Student: The target is a response regulator from Marinilabiliaceae, possibly just one domain of it.

Target sequence: MTVHIISEDQVFITIIHRLLINRFGKVKYTKSRSFNEVKLMSENSVYDVILLDKFIAGTAPFELLSFLRNKKNILTPIFYFTINELDEVRALEVGANKVIIKPFVPSDLMDEVQLLNSNA

Starting minibinder: SKKASSAETKRYIANLKRKYRKHMAYLRRILAGVPKSDGFLIARTKADERLIKKIARDMLKEYKAMLKALS

Predicted starting complex, target first:
């Protein structure tokens, strides 16, 4: 399994990666901690899922999500993480496949990721 | 990029230590009890809680080693 984790929060990134390893075993990941790092990412990189944390400093709401869907035209499933449940409708409209409201239950998140692999 | 001066290097290391201590403080709160509203995780089951705490303990060991290496 190959995952792209986008967040400024290193603790979030590390915990998510450890949770994925615990459920799925071998997990390769790429981390991006800024919009600029996402822009510099190789177009040839292929991921099973993108885990996108809402808050990236210096970006407008949903800007990074729109960039991935509309500028890069990627088809990879995107899980969008937010503390604001009001984001759900708009994030799905812009191109997220799932919206995860913080705080979340680790096993619930892992079950959602597992469903993607079953439906791939 | 700019050449790092001794003062810039010292400031960089100090900022890195500050960041690590902040991360460790969060991990210690996890070990004291998985917070209901203080972050991004909530435990539904004892299995969830045990896994979160195991991860937090392992990460704390790593941060402690990194802080010691920067001393």

What is the site like?

Tutor: It spans helices and loops, with hydrophobic side chains bordered by polar and charged ones. All structures and binding outcomes here are computed, not measured. Each step is compared with the parent, the best design so far.

Student: We begin with binder aspartate 48 to histidine. The aspartate, in helix 2, hydrogen-bonds to target Ser107.

Tutor: That is predicted to impair binding severely. No reliable pose emerges, perhaps because the neutral ring cannot replace a compact, charged hydrogen-bond acceptor.

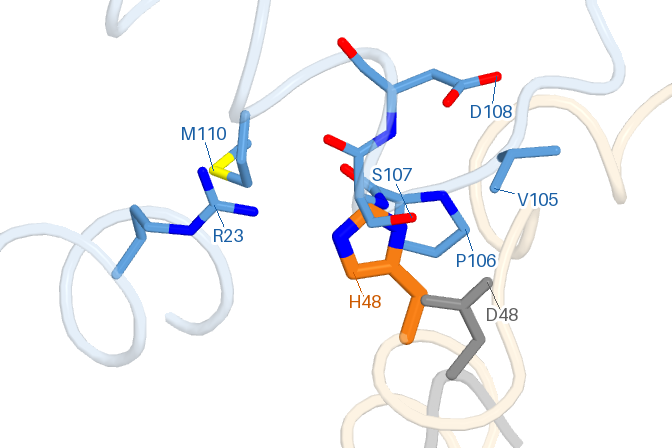
Aspartate 48 to histidine near target Pro106, Ser107 and Asp108, with the old side chain gray, the new orange and the target blue. Only one of the repeated predictions is pictured each time, with dashes for its possible hydrogen bonds; the text counts only contacts that most of the models share.

Student: What about glycine 33 to alanine, in helix 1? The glycine has no steady contact with the target.

Tutor: The predicted effect is positive, and this becomes the parent. Alanine makes no steady contact either, but binder Ser37 now meets target Pro103, and binder Ile55 meets target Ile15. Alanine may act indirectly by stabilizing the helix.

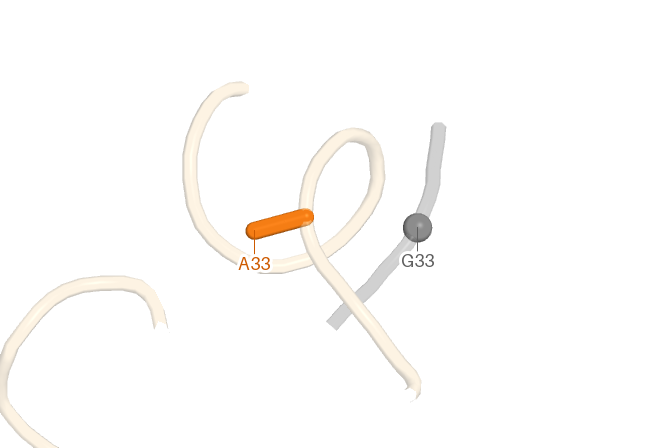
Glycine 33 to alanine, with no target residue close enough to draw.

Student: Next come histidine 23 to glutamine and tyrosine 26 to phenylalanine. Both original residues touch target Val11, and the tyrosine hydrogen-bonds to target Asp9.

Tutor: The pair is predicted to be harmless but no help, so the parent stays. Both replacements still touch Val11, and the lost hydrogen bond seems dispensable here.

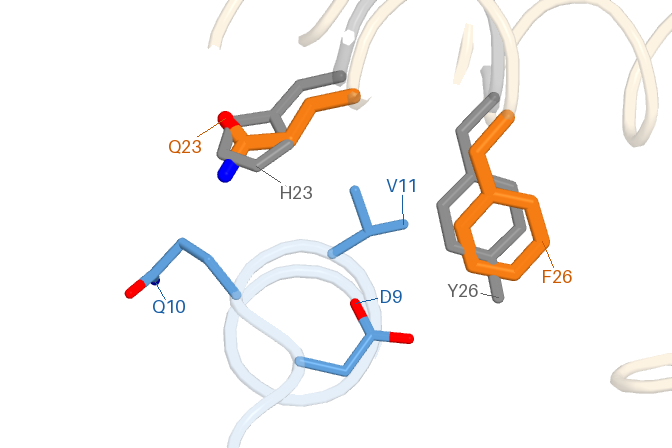
Histidine 23 to glutamine and tyrosine 26 to phenylalanine beside target Asp9 and Val11.

Student: And isoleucine 42 to aspartate? The isoleucine rests against target Pro103, Phe104 and Val105, with a backbone-to-backbone hydrogen bond to Phe104.

Tutor: It is computed to be very unfavorable. The aspartate keeps no steady contact, and binder Ser37 leaves Pro103, although binder Asp48 gains contacts with target Pro106 and Ser107. A carboxylate probably suits that nonpolar loop poorly.

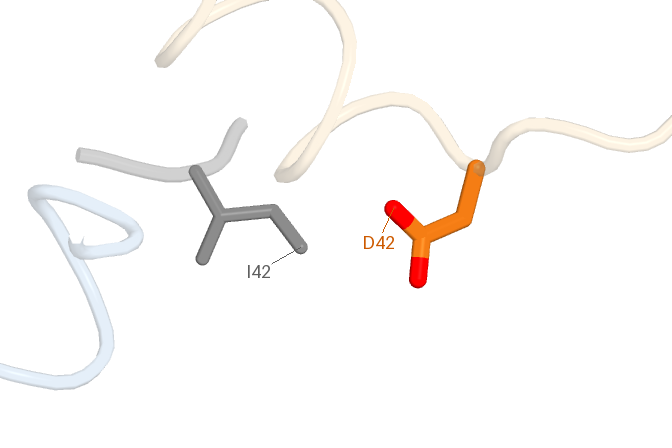
Isoleucine 42 to aspartate, with no target residue close enough to draw.

Student: How about arginine 44 to histidine? The arginine touches target Val105 and forms a salt bridge with target Asp108.

Tutor: Predicted binding is essentially unchanged, and the parent stays. Histidine keeps the Val105 contact without the bridge. Binder Asp48 gains contacts with target Pro106 and the Ser107 backbone, which may compensate.

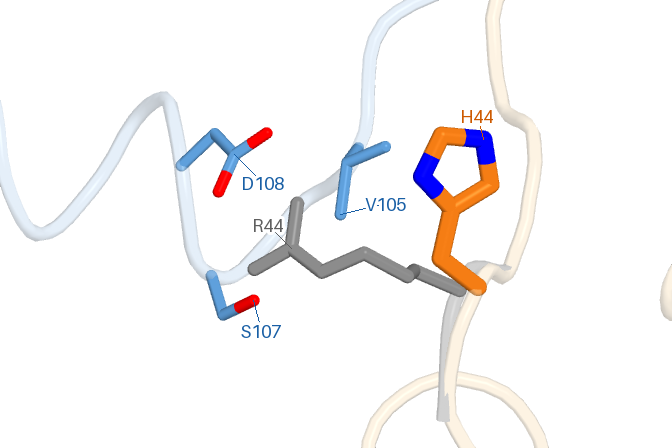
Arginine 44 to histidine beside target Val105 and Asp108.

Student: Take phenylalanine 40 to tyrosine. The ring lies against target Phe12, Ile15 and Phe104, and its backbone hydrogen-bonds to that of Phe104.

Tutor: This variant is less likely to bind, by the model. Tyrosine keeps Phe12 and the backbone bond and adds a hydrogen bond to target Asp9, but stops packing against Ile15 and Phe104. The polar gain apparently does not repay the hydrophobic loss.

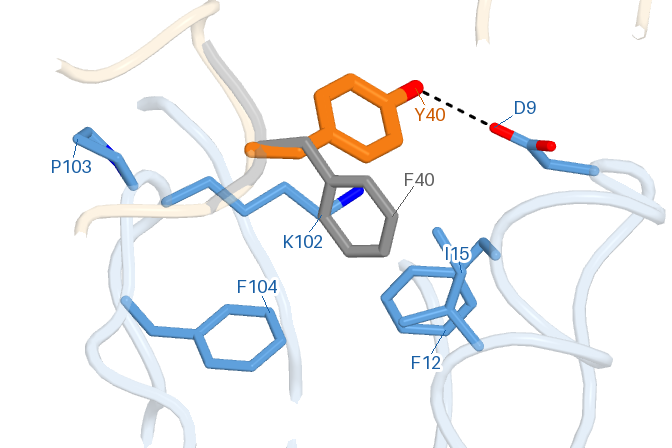
Phenylalanine 40 to tyrosine among target Asp9, Phe12, Ile15 and Phe104.

Student: Now arginine 44 to phenylalanine with leucine 51 to arginine. The arginine contacts target Val105 and Asp108, the leucine target Leu19 and Asn22.

Tutor: The predicted effect is strongly negative, with no dependable pose. Histidine was tolerated at 44, so I suspect the new charge beside Leu19, but this step cannot separate the substitutions.

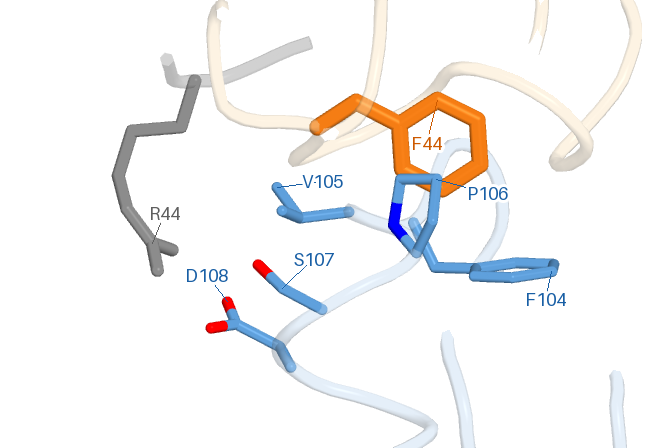
Arginine 44 to phenylalanine near target Val105 and Asp108.

Student: What of tyrosine 12 to asparagine with threonine 45 to isoleucine? Neither original residue steadily touches the target.

Tutor: Together they are predicted to improve binding, and both enter the parent. The pose shifts. Binder Asn12 meets target Val11, while binder Ile45 only grazes target Val105. Binder Glu8 gains a salt bridge to target Arg33, and binder Asn15 touches Val11 and hydrogen-bonds to target Asp9. Binder His23 and Tyr26 leave Val11, and Ser37 leaves target Pro103. The new seating of helix 1 may explain the gain, but neither substitution can be credited alone.

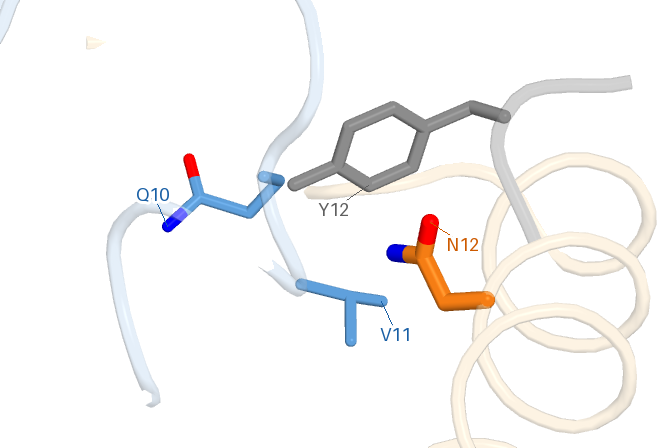
Tyrosine 12 to asparagine beside target Gln10 and Val11.

Student: Then arginine 44 to threonine? In this pose the arginine bridges to target Asp108 and Asp111, and both touches and hydrogen-bonds to target Ser107.

Tutor: That is predicted to be very harmful, and no convincing pose remains. Threonine probably lacks the reach and charge for this network, which is richer than the one histidine replaced earlier.

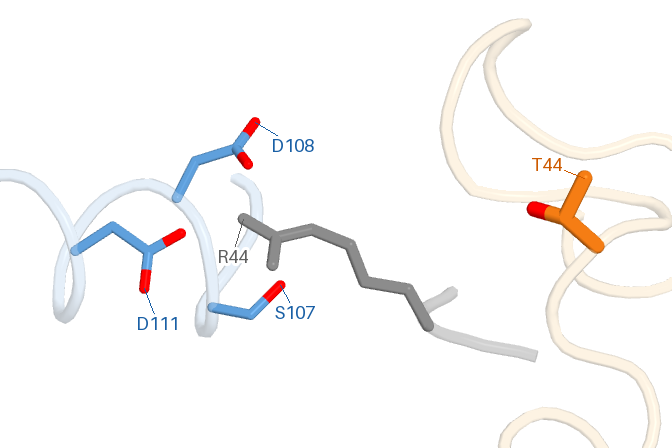
Arginine 44 to threonine near target Ser107, Asp108 and Asp111.

Student: Consider leucine 27 to lysine with isoleucine 45 to asparagine. The leucine sits against target Val105 and Pro106, while the isoleucine brushes Val105.

Tutor: By the model, this design is far less likely to bind, and its placement is uncertain. Both substitutions bring polar groups to a nonpolar patch, so either could be responsible.

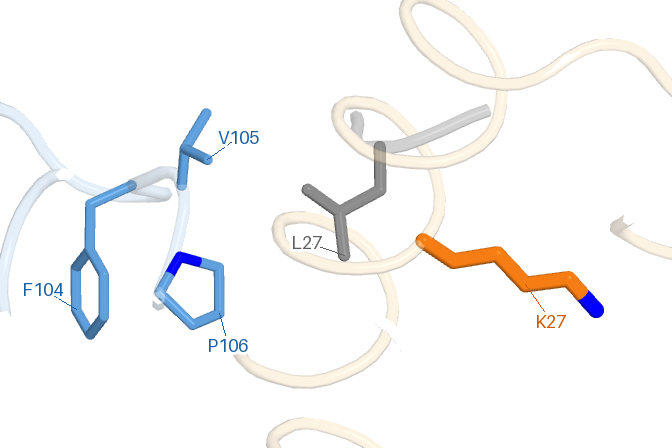
Leucine 27 to lysine near target Val105 and Pro106.

Student: And tyrosine 26 to phenylalanine with aspartate 48 to proline? The tyrosine now lies on target Pro103 and Phe104. The aspartate touches target Pro106 and Ser107, hydrogen-bonding to the serine's side chain and backbone.

Tutor: The combination is computed to be highly unfavorable and gives no trustworthy pose. Proline is the likelier cause, since it cannot make those side-chain bonds and disrupts helices. Still, phenylalanine's earlier tolerance was in a different pose.

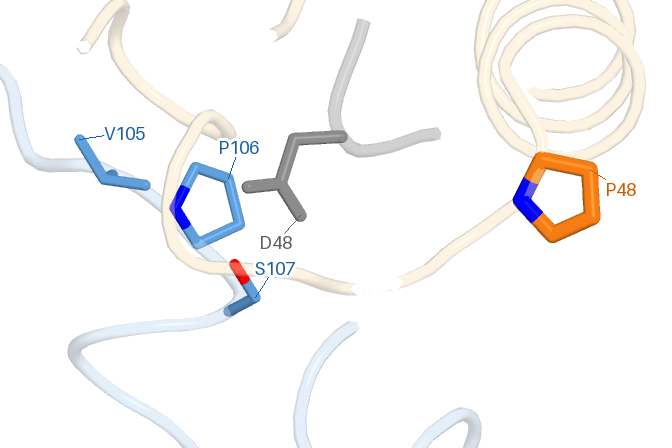
Aspartate 48 to proline near target Pro106 and Ser107.

Student: Next, asparagine 12 to phenylalanine with leucine 51 to histidine. The asparagine touches target Val11, the leucine target Leu19 and Asn22.

Tutor: They are predicted to impair binding greatly, leaving the pose unresolved. A ring at 12 might crowd the shifted helix, or histidine might suit Leu19 poorly.

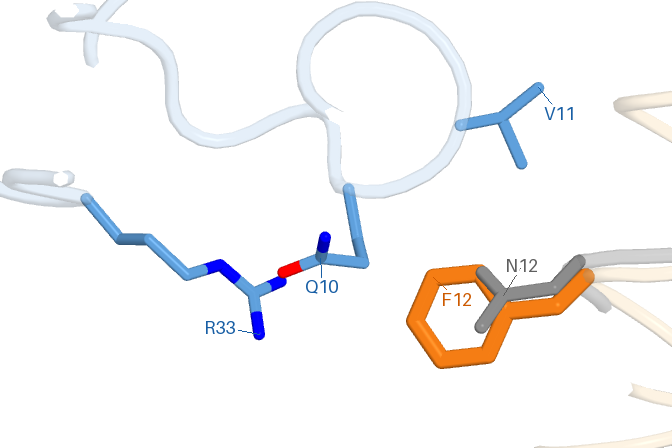
Asparagine 12 to phenylalanine near target Val11 and Arg33.

Student: What about asparagine 15 to histidine with methionine 59 to lysine? The asparagine hydrogen-bonds to target Asp9 and touches Val11. The methionine covers target Val11, Thr14 and Ile15.

Tutor: A large negative effect is predicted, without a reliable pose. Lysine would put charge on a mostly hydrophobic surface, and histidine could disturb the Asp9 bond. Their shares are unknown.

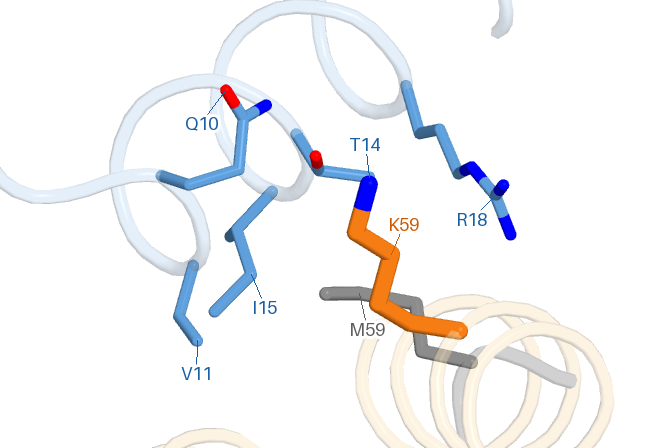
Methionine 59 to lysine near target Val11, Thr14 and Ile15.

Student: How about isoleucine 45 to arginine with isoleucine 55 to tyrosine? The first skims target Val105, and the second nestles against target Ile15, Arg18 and Leu19.

Tutor: The design is much less likely to bind, by the model, and has no settled pose. Tyrosine may be too bulky there, though charge beside Val105 could also matter.

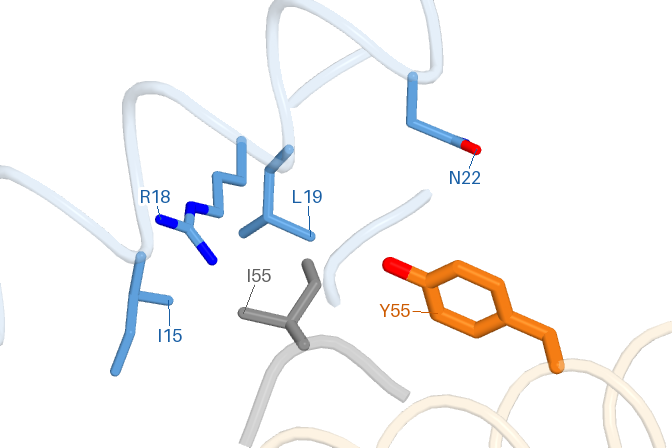
Isoleucine 55 to tyrosine near target Ile15, Arg18 and Leu19.

Student: And histidine 23 to glutamine alone? The histidine now touches target Pro103 and Phe104 and hydrogen-bonds to the Phe104 backbone.

Tutor: The predicted effect is neutral, so the parent stays. Glutamine loses the packing but keeps the hydrogen bond, suggesting the ring is optional.

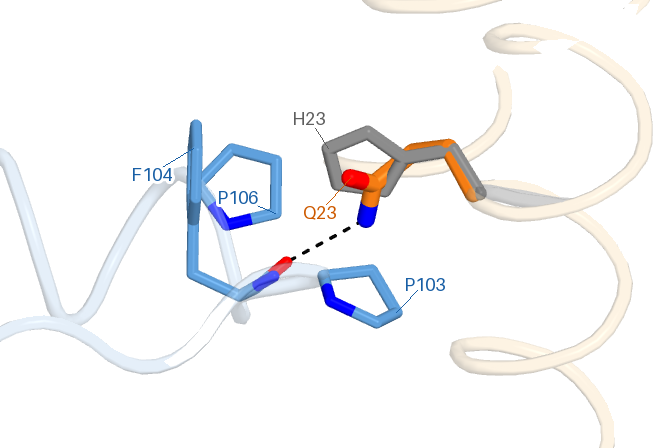
Histidine 23 to glutamine beside target Pro103 and Phe104.

Student: What about aspartate 48 to serine, given the aspartate's contact with target Pro106 and hydrogen bonds to Ser107?

Tutor: It is predicted to be very harmful, with no credible pose. Small and polar seems insufficient. As with histidine and proline, the missing carboxylate is a plausible explanation.

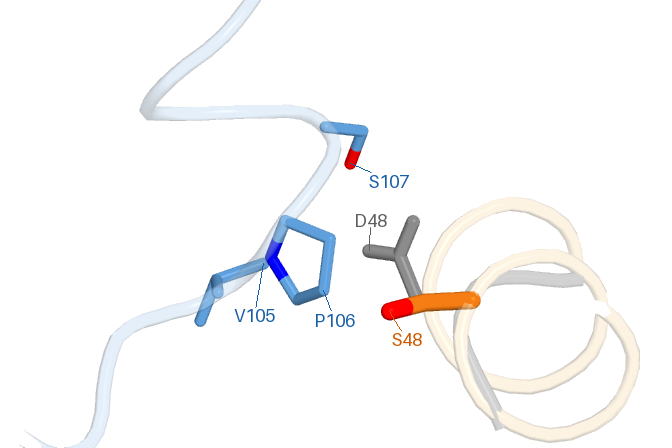
Aspartate 48 to serine near target Pro106 and Ser107.

Student: Which design is best overall?

Tutor: The one carrying glycine 33 to alanine, tyrosine 12 to asparagine and threonine 45 to isoleucine. It is predicted to bind far better than the start, with a confidently modelled interface.

Final sequence: SKKASSAETKRNIANLKRKYRKHMAYLRRILAAVPKSDGFLIARIKADERLIKKIARDMLKEYKAMLKALS

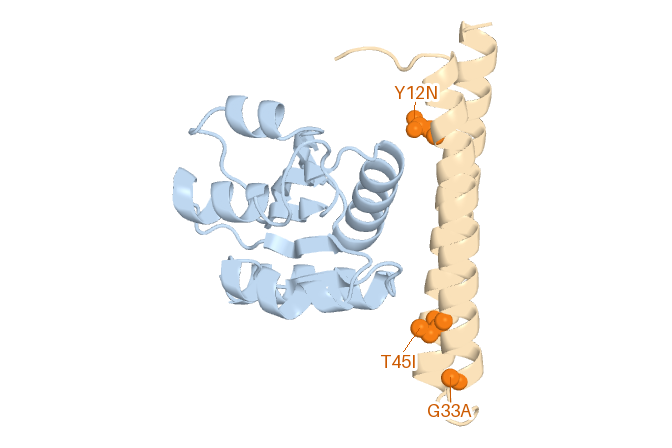
The final complex, with the target pale blue, the binder pale orange and the substituted side chains as orange spheres.

Student: So what does this target want from a binder?

Tutor: The predictions favor a hydrophobic center with polar anchors. Binder Leu51, Ile55 and Met59 cover the target helix from Val11 to Asn22, while binder Tyr26, Leu27 and Ile52 cover target Pro103 through Pro106. Charged or ring-bearing replacements at 27, 51, 55 and 59 fare badly in the model, though always alongside another substitution.

The clearest anchors are binder Asp48, whose carboxylate holds target Ser107, and binder Arg44, long and positive enough to reach target Asp108 and Asp111. Avoid shortening either. Binder Asn15 and Lys19 engage target Asp9, binder Glu8 and Glu62 pair with target Arg33 and Arg18 respectively, and binder position 23 accepts histidine or glutamine for bonding to the target backbone.

Binder Phe40 and Ile42 resist added polarity in the earlier pose but are not among the final contacts, so judge each position in its current pose. The predictions also favor attention to residues outside the interface, where both gains begin.